Changing a minibinder against Aurora-2

The target is the serine/threonine-protein kinase Aurora-2.

Target sequence: MLYQAASEAAQKRWTTSDFDIGKPLGRGKFGHVYLAREKRSDHIVALKVLFKAQLQQSQVEHQLRREVEIQSHLRHPNILRLYGYFYDQKRVYLILEYAVRGELYKELQKCKYFSERRAATYVASLARALIYCHGKHVIHRDIKPENLLIGAQGELKIADFGWSVHTFNRRRTMCGTLDYLPPEMVESVEHDASVDIWSLGILCYEFLYGVPPFEAREHSETYKRIVQVDLKFPPKPIVSSSAKDLISQMLVKESTQRLALHKLLEHPWIVQNADPSGLYRG

Starting binder: GEKVDYEELKKYLPEEIQQEFKEKIEIVNKGLKEIDPNSKLGKLLRKHVKLINKVIERAKERGQENFSRQQIAVVYLHLGVALEIIEEWKRQQ

The predicted pose of the binder on its target:
Amino acid sequence: MLYQAASEAAQKRWTTSDFDIGKPLGRGKFGHVYLAREKRSDHIVALKVLFKAQLQQSQVEHQLRREVEIQSHLRHPNILRLYGYFYDQKRVYLILEYAVRGELYKELQKCKYFSERRAATYVASLARALIYCHGKHVIHRDIKPENLLIGAQGELKIADFGWSVHTFNRRRTMCGTLDYLPPEMVESVEHDASVDIWSLGILCYEFLYGVPPFEAREHSETYKRIVQVDLKFPPKPIVSSSAKDLISQMLVKESTQRLALHKLLEHPWIVQNADPSGLYRG
Amino acid sequence: GEKVDYEELKKYLPEEIQQEFKEKIEIVNKGLKEIDPNSKLGKLLRKHVKLINKVIERAKERGQENFSRQQIAVVYLHLGVALEIIEEWKRQQ
């Protein structure tokens, strides 16, 4: 009964016969992701197939329903679209936008770090998407490279709203999330939408340096660096003072003092370096 | 309290990480019995245990079925710090 209420609202009478199923794109604990073509429209989609038995065993049905509910109502060029879903006796099928260039995390690993033009373009795109989400009262809380995909035009897509394709690698997601925690979460203080500003600051730093700013070998040092906001800028790679200024205005201990997302879009580093189209093509 | 309740915490954890957290919590709870609570290390250990228990308390108050990723990461971080405190204590023995 996981999908009974959601199926009544979202089901468009989809079945597997509506799709030509292609190559697998990924595999995880709960199932598989396939490239697929929707026959009537010729649209290429990612078809995420989840096994009901495994969802029930892991008690994650509520998280999946929440992701479907949130993502189905969001329409933004930098947010991965959920077109619909359907189910049969054994499986749930999610019909998702196909982000042709794949995972941002892998691209960042390959490049080691990004140019300021590339980083600023992505940060601006994410800021716009987060402004949109916050206007709909959605706080993401987990913006990091592992939760981002790259579309065909080089545009960045937020792909994870609690339970998404990235939950297949839960261990990696947990470790990456640790480095993105704001001080108020670590100290068990009330938090709000400004956690997304903090996460964006961490992400900006990681784009430019290839590592998050508070990463340490020992958890005690990571804890200390987060709560003290021990922000240091390595001498290499060379990063402009303007970029460092923006990061410093986002990574502020007092959450009410963090640079607002609208002001971020007006920051000189963004204005000078970000492609106004939101596209990075190389 | 002065211990981490694994059976309560387990209710909020994905199955994949339950055994790892159980093992870490057992070590932490043993350290809580062995380390002088009034010592510097004993006080630090209890600080991090208290923070773990706050995460559990909030999840319970909110009626959550599972921890968020952030809650898991917070617990994981404080367990790591607690284990480091215990290792430092052992070196001093």

Every structure and outcome here is predicted by computation, and none is measured.

We begin with V74W. Val74, on the binder's fourth helix, rests against the target's Leu181, Met185 and Val186. According to the structural model, V74W sharply decreases predicted binding. The mutant cannot be placed reliably on the target, probably because tryptophan is too bulky for this hydrophobic patch. The starting design remains the parent, our best design so far.

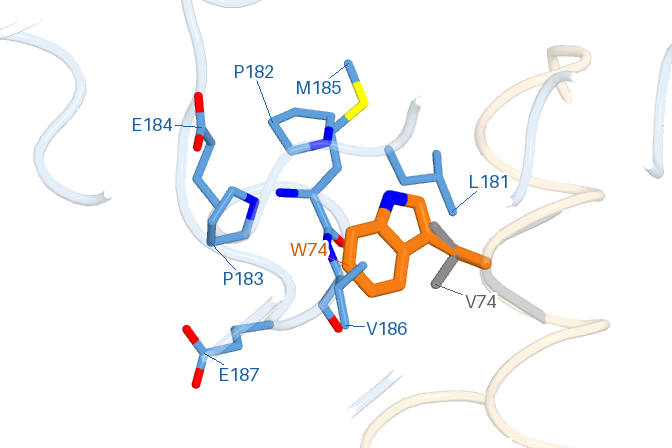
V74W overlaid on the parent's pose, with the old side chain gray, the new one orange and target residues Leu181 through Glu187 blue. Dashes in these pictures mark polar contacts in a single prediction; only those that persist from model to model count as bonds in the text.

Farther along that helix comes E84H. Glu84 lies near the target's like-charged Glu218 and hydrogen bonds to the backbones of His219 and Ser220, as well as the serine's side chain. Introduced into the binder, E84H compromises the predicted affinity. Histidine only touches Ser220, suggesting that those hydrogen bonds are worth more than relief from the repulsion. We keep the glutamate.

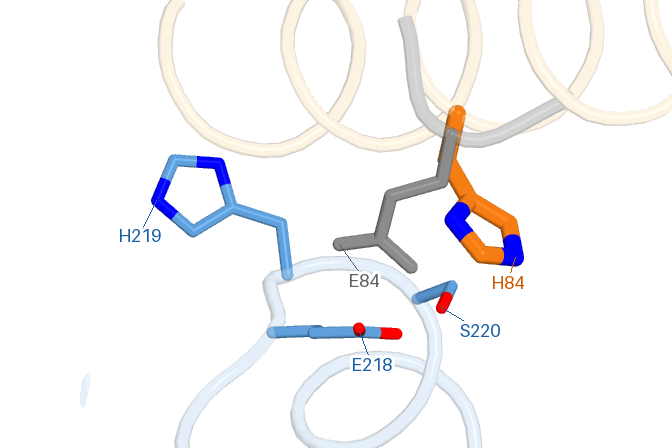
E84H beside the target's Glu218, His219 and Ser220.

Now take F21V with E84R. Phe21, on the binder's second helix, grazes the target's Met174, while Glu84 makes the bonds just described. The computed call is binding greatly weakened relative to the parent. No dependable arrangement emerges. Arginine cannot accept hydrogen bonds as glutamate does, which may explain it, though F21V could share the blame. Both are dropped.

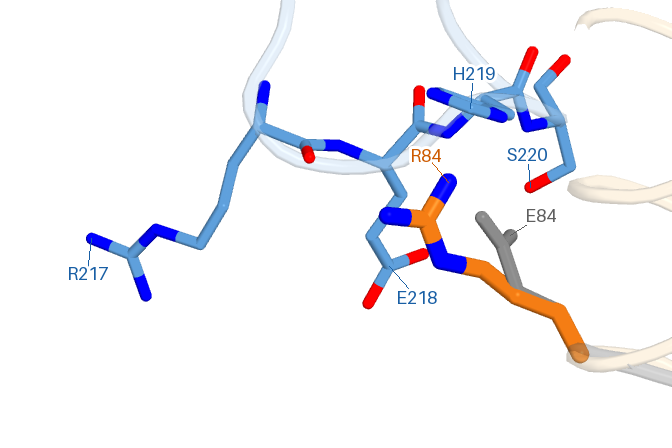
E84R overlaid on the parent's pose, near target residues Arg217 through Ser220.

The next mutant combines L51Y and R69N. Leu51, on the binder's third helix, touches the target's Glu187. Arg69, on the fourth, forms salt bridges with the target's Asp142 and Asp160 and bonds to the Gly162 backbone. The prediction is much worse, with no trustworthy placement. Removing a positive charge beside acidic residues is a plausible cause, but neither change is tested alone, and neither stays.

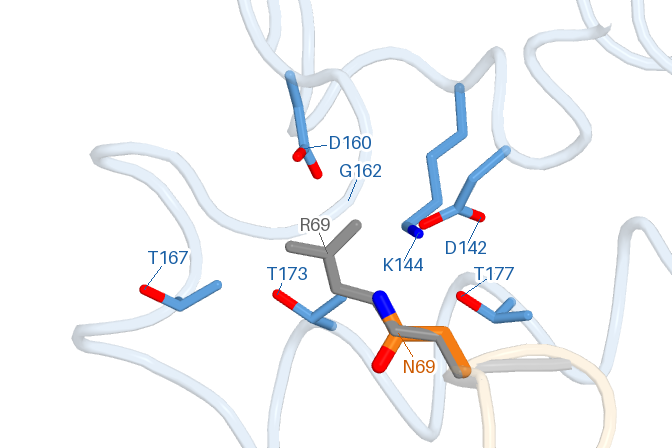
R69N overlaid on the parent's pose, with target residues including Asp142, Asp160 and Gly162.

Consider Y76Q with L77V, in the middle of the fourth helix. Tyr76 hydrogen bonds to the target's Arg171 and lies against Met174, Leu178 and His219. Leu77 nestles among the target's Leu178, Val186, His219, Thr222 and Tyr223. Relative to the parent, modelled binding deteriorates badly. Gln76 makes no lasting contact, and Val77 reaches only Leu178 and His219. The binder's Ala73 and Val74 also lose packing, although its third helix gains contacts. The smaller side chains apparently leave the hydrophobic center underfilled, and the parent stands.

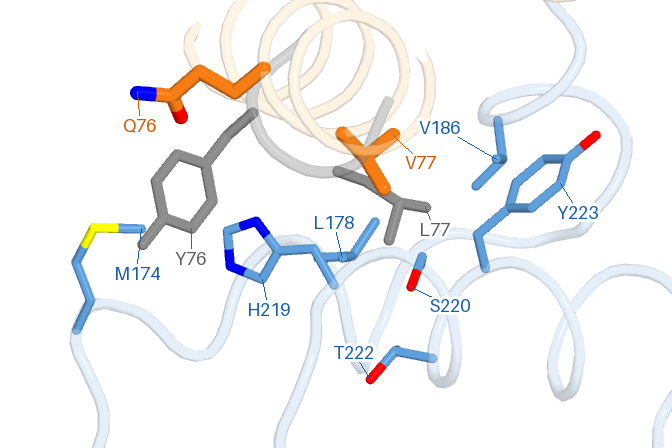
Y76Q and L77V among target residues including Met174, Leu178, Val186, His219 and Tyr223.

Next are R69E and E84A, at the binder positions that hold the target's aspartates and its His219 and Ser220. In simulations of the complex, this mutant is predicted to bind far less favorably than the parent. Its position is uncertain, but glutamate would presumably repel the aspartates, and alanine's methyl side chain cannot hydrogen bond. We carry neither forward.

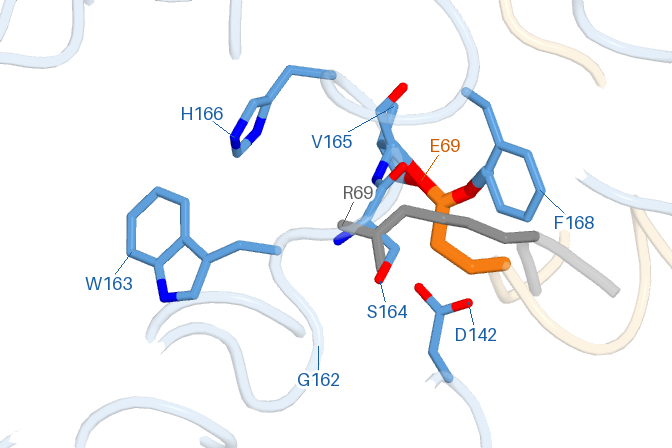
R69E with target residues including Asp142, Gly162 and Trp163.

With Q18R we return to the second helix, where Gln18 has no consistent target contact. According to the structural model, Q18R increases predicted binding. Arg18 hydrogen bonds to the target's Gln59, so its longer side chain may span a gap that glutamine cannot. This mutant becomes the parent.

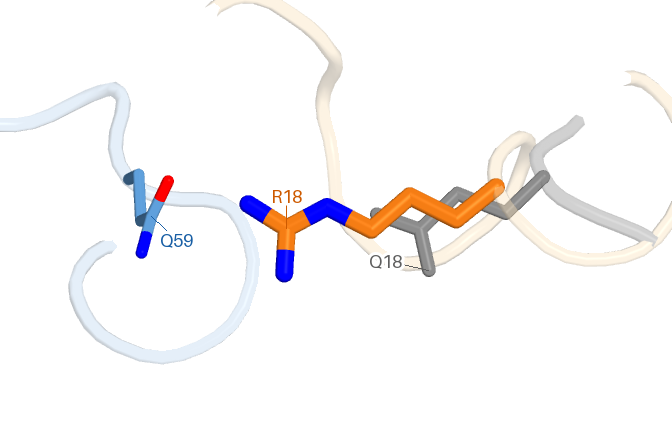
Q18R beside the target's Gln59.

On that background come E15M and L77M. Glu15, on the second helix, touches the target's Gln57, and Leu77 occupies the hydrophobic center. Together, these changes give a lower predicted affinity. Met15 only brushes the target's Gln57 and Ser58, while Met77 keeps Leu178, Val186 and Tyr223 but loses His219 and Thr222. A salt bridge from the binder's Glu20 to the target's Arg171 also disappears. Leucine's branched shape may fit better, though either change could be responsible. We discard both.

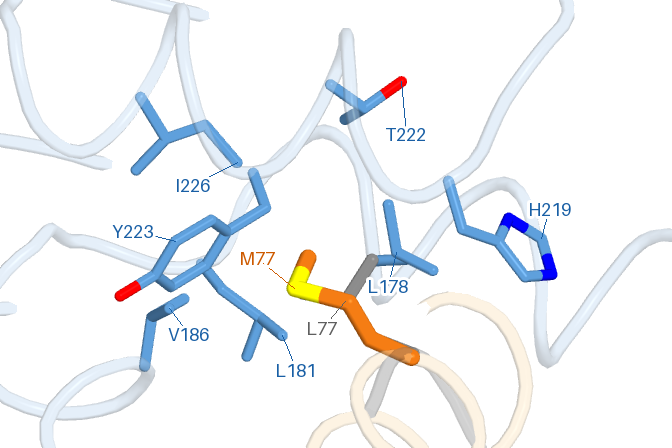
L77M among target residues including Leu178, Val186, His219, Thr222 and Tyr223.

Now we pair L51K with V74M. In this parent, Leu51 meets the target's Glu187, and Val74 meets its Leu181 and Met185. The computed call is severely weakened binding, without a reliable docking position. As with tryptophan, a larger residue at binder position 74 may crowd the interface, but the lysine's role is unresolved. The parent stays.

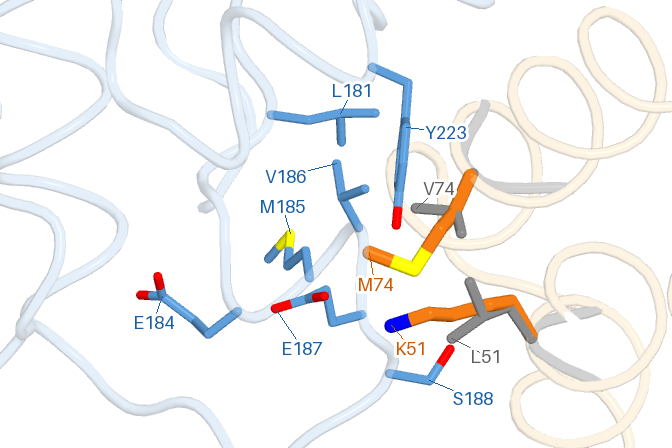
L51K and V74M overlaid on the parent's pose, near target residues including Leu181, Met185 and Glu187.

N66H alters a binder loop, where Asn66 hydrogen bonds to the backbone of the target's Gln59. The prediction is essentially no difference. Histidine preserves the bond and adds packing against Gln59, apparently doing much the same job. Asparagine stays in the parent.

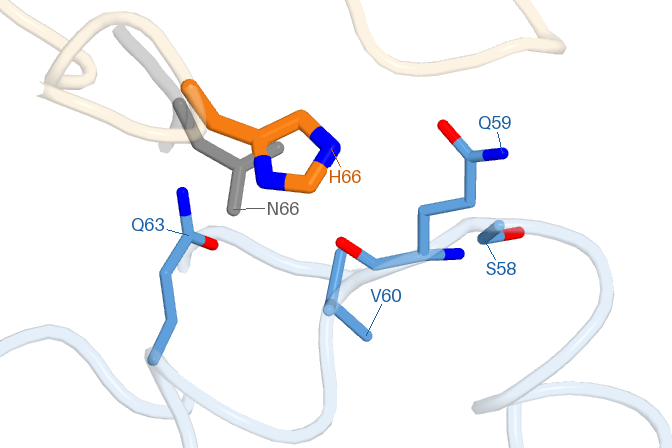
N66H near the target's Ser58, Gln59, Val60 and Gln63.

V4I falls in a loop near the binder's amino terminus, where Val4 has no regular partner on the target. Relative to the parent, expected binding persists about unchanged. Isoleucine finds no partner either, as seems reasonable for a conservative change away from the interface. We leave it behind.

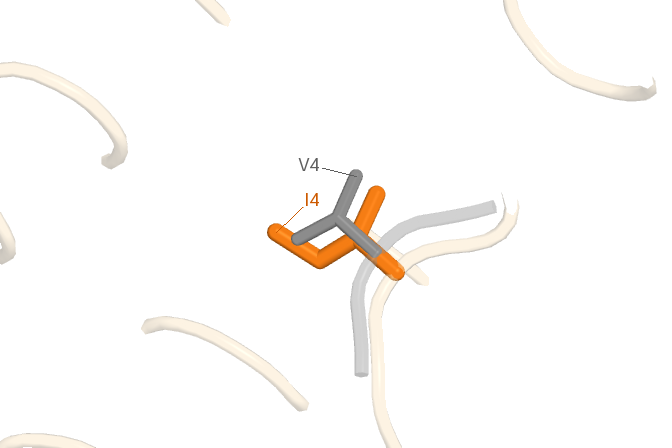
V4I, with no target residue close enough to draw.

Take K54R together with N66F. Lys54, on the third helix, leans on the target's Ser188, and Asn66 bonds to the target's Gln59 backbone. In simulations, this mutant is predicted to bind more favorably than the parent. Arg54 retains Ser188 and adds a hydrogen bond to the target's Glu187 backbone, while Phe66 trades the loop's bond for packing against Gln59. Either could supply the gain, and both enter the new parent.

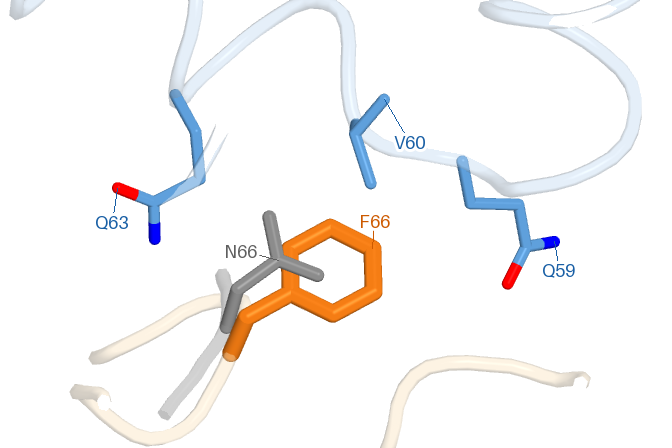
N66F near the target's Gln59, Val60 and Gln63.

E61R reverses a charge on the third helix, where Glu61 makes no sustained target contact. According to the structural model, E61R decreases predicted binding. Arg61 merely skims the target's Glu190. Meanwhile, the binder's Glu16 loses a salt bridge to the target's Arg170, and the binder's Arg54 loses its backbone bond, so the cost may be indirect. We retain Glu61.

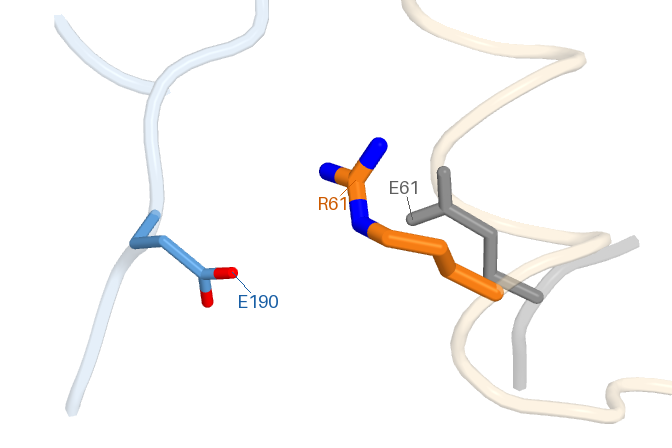
E61R beside the target's Glu190.

Now consider F66H with A82N. Phe66 rests on the target's Gln59, while Ala82, on the fourth helix, has no stable target contact. Introduced into the binder, the pair improves predicted affinity and is kept. His66 restores the bond to the Gln59 backbone, Asn82 gains no steady partner, and the binder's Arg69 loses its bond to the target's Gly162. Since histidine only matched asparagine at position 66 earlier, these contacts do not fully explain the gain.

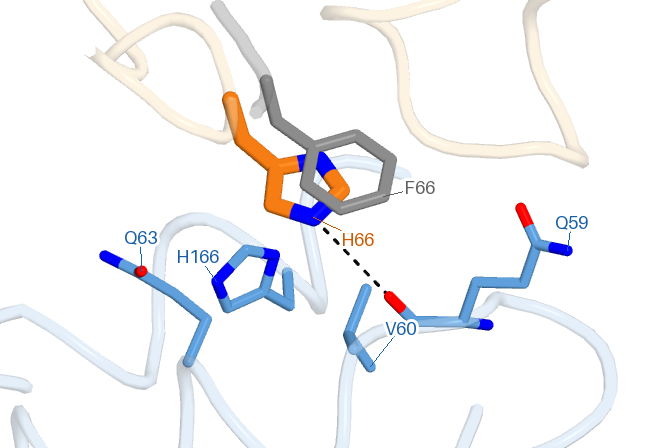
F66H near the target's Gln59, Val60, Gln63 and His166.

That mutant is the best overall. It differs from the start by Q18R, K54R, N66H and A82N, and is predicted to bind far better, with a confidently modelled interface.

Final binder: GEKVDYEELKKYLPEEIRQEFKEKIEIVNKGLKEIDPNSKLGKLLRKHVKLINRVIERAKERGQEHFSRQQIAVVYLHLGVNLEIIEEWKRQQ

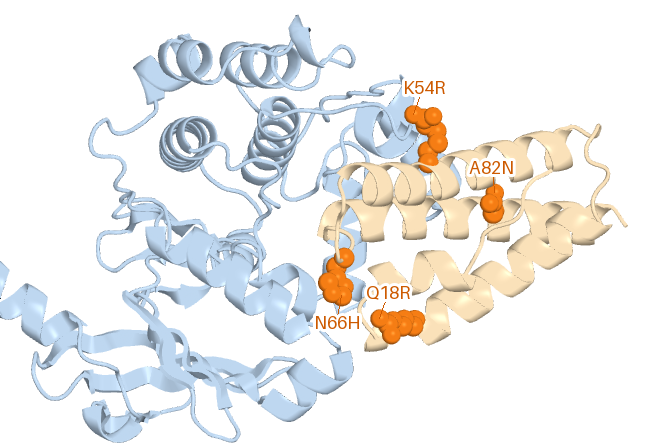
The final complex, with the target pale blue, the binder pale orange and the side chains changed from the start as orange spheres.

So what does Aurora-2 want from a binder? The predictions favor a closely fitted fourth helix: a compact valine at 74 against the target's Leu181 and Met185, an aromatic at 76 over its Met174 and Leu178, and leucine at 77 among its Leu178, Val186, His219 and Tyr223. On either side, they favor a positive Arg69 facing the target's Asp142, and Glu84 accepting hydrogen bonds from the target's His219 and Ser220. The evidence for positions 69, 76 and 77 comes from paired changes.

All the predicted gains lie outside that core. Arginine at binder position 18 is predicted to help by itself, while Arg54, His66 and Asn82 arrive in pairs. The new hydrogen bonds from Arg18 and Arg54 do not persist in the final model, so those explanations remain tentative. The predictions disfavor enlarging position 74, shrinking 76 and 77 together, or giving up the charged side chains at 69 and 84. And as E61R shows, a nearby acid on the target is not reason enough to add an arginine.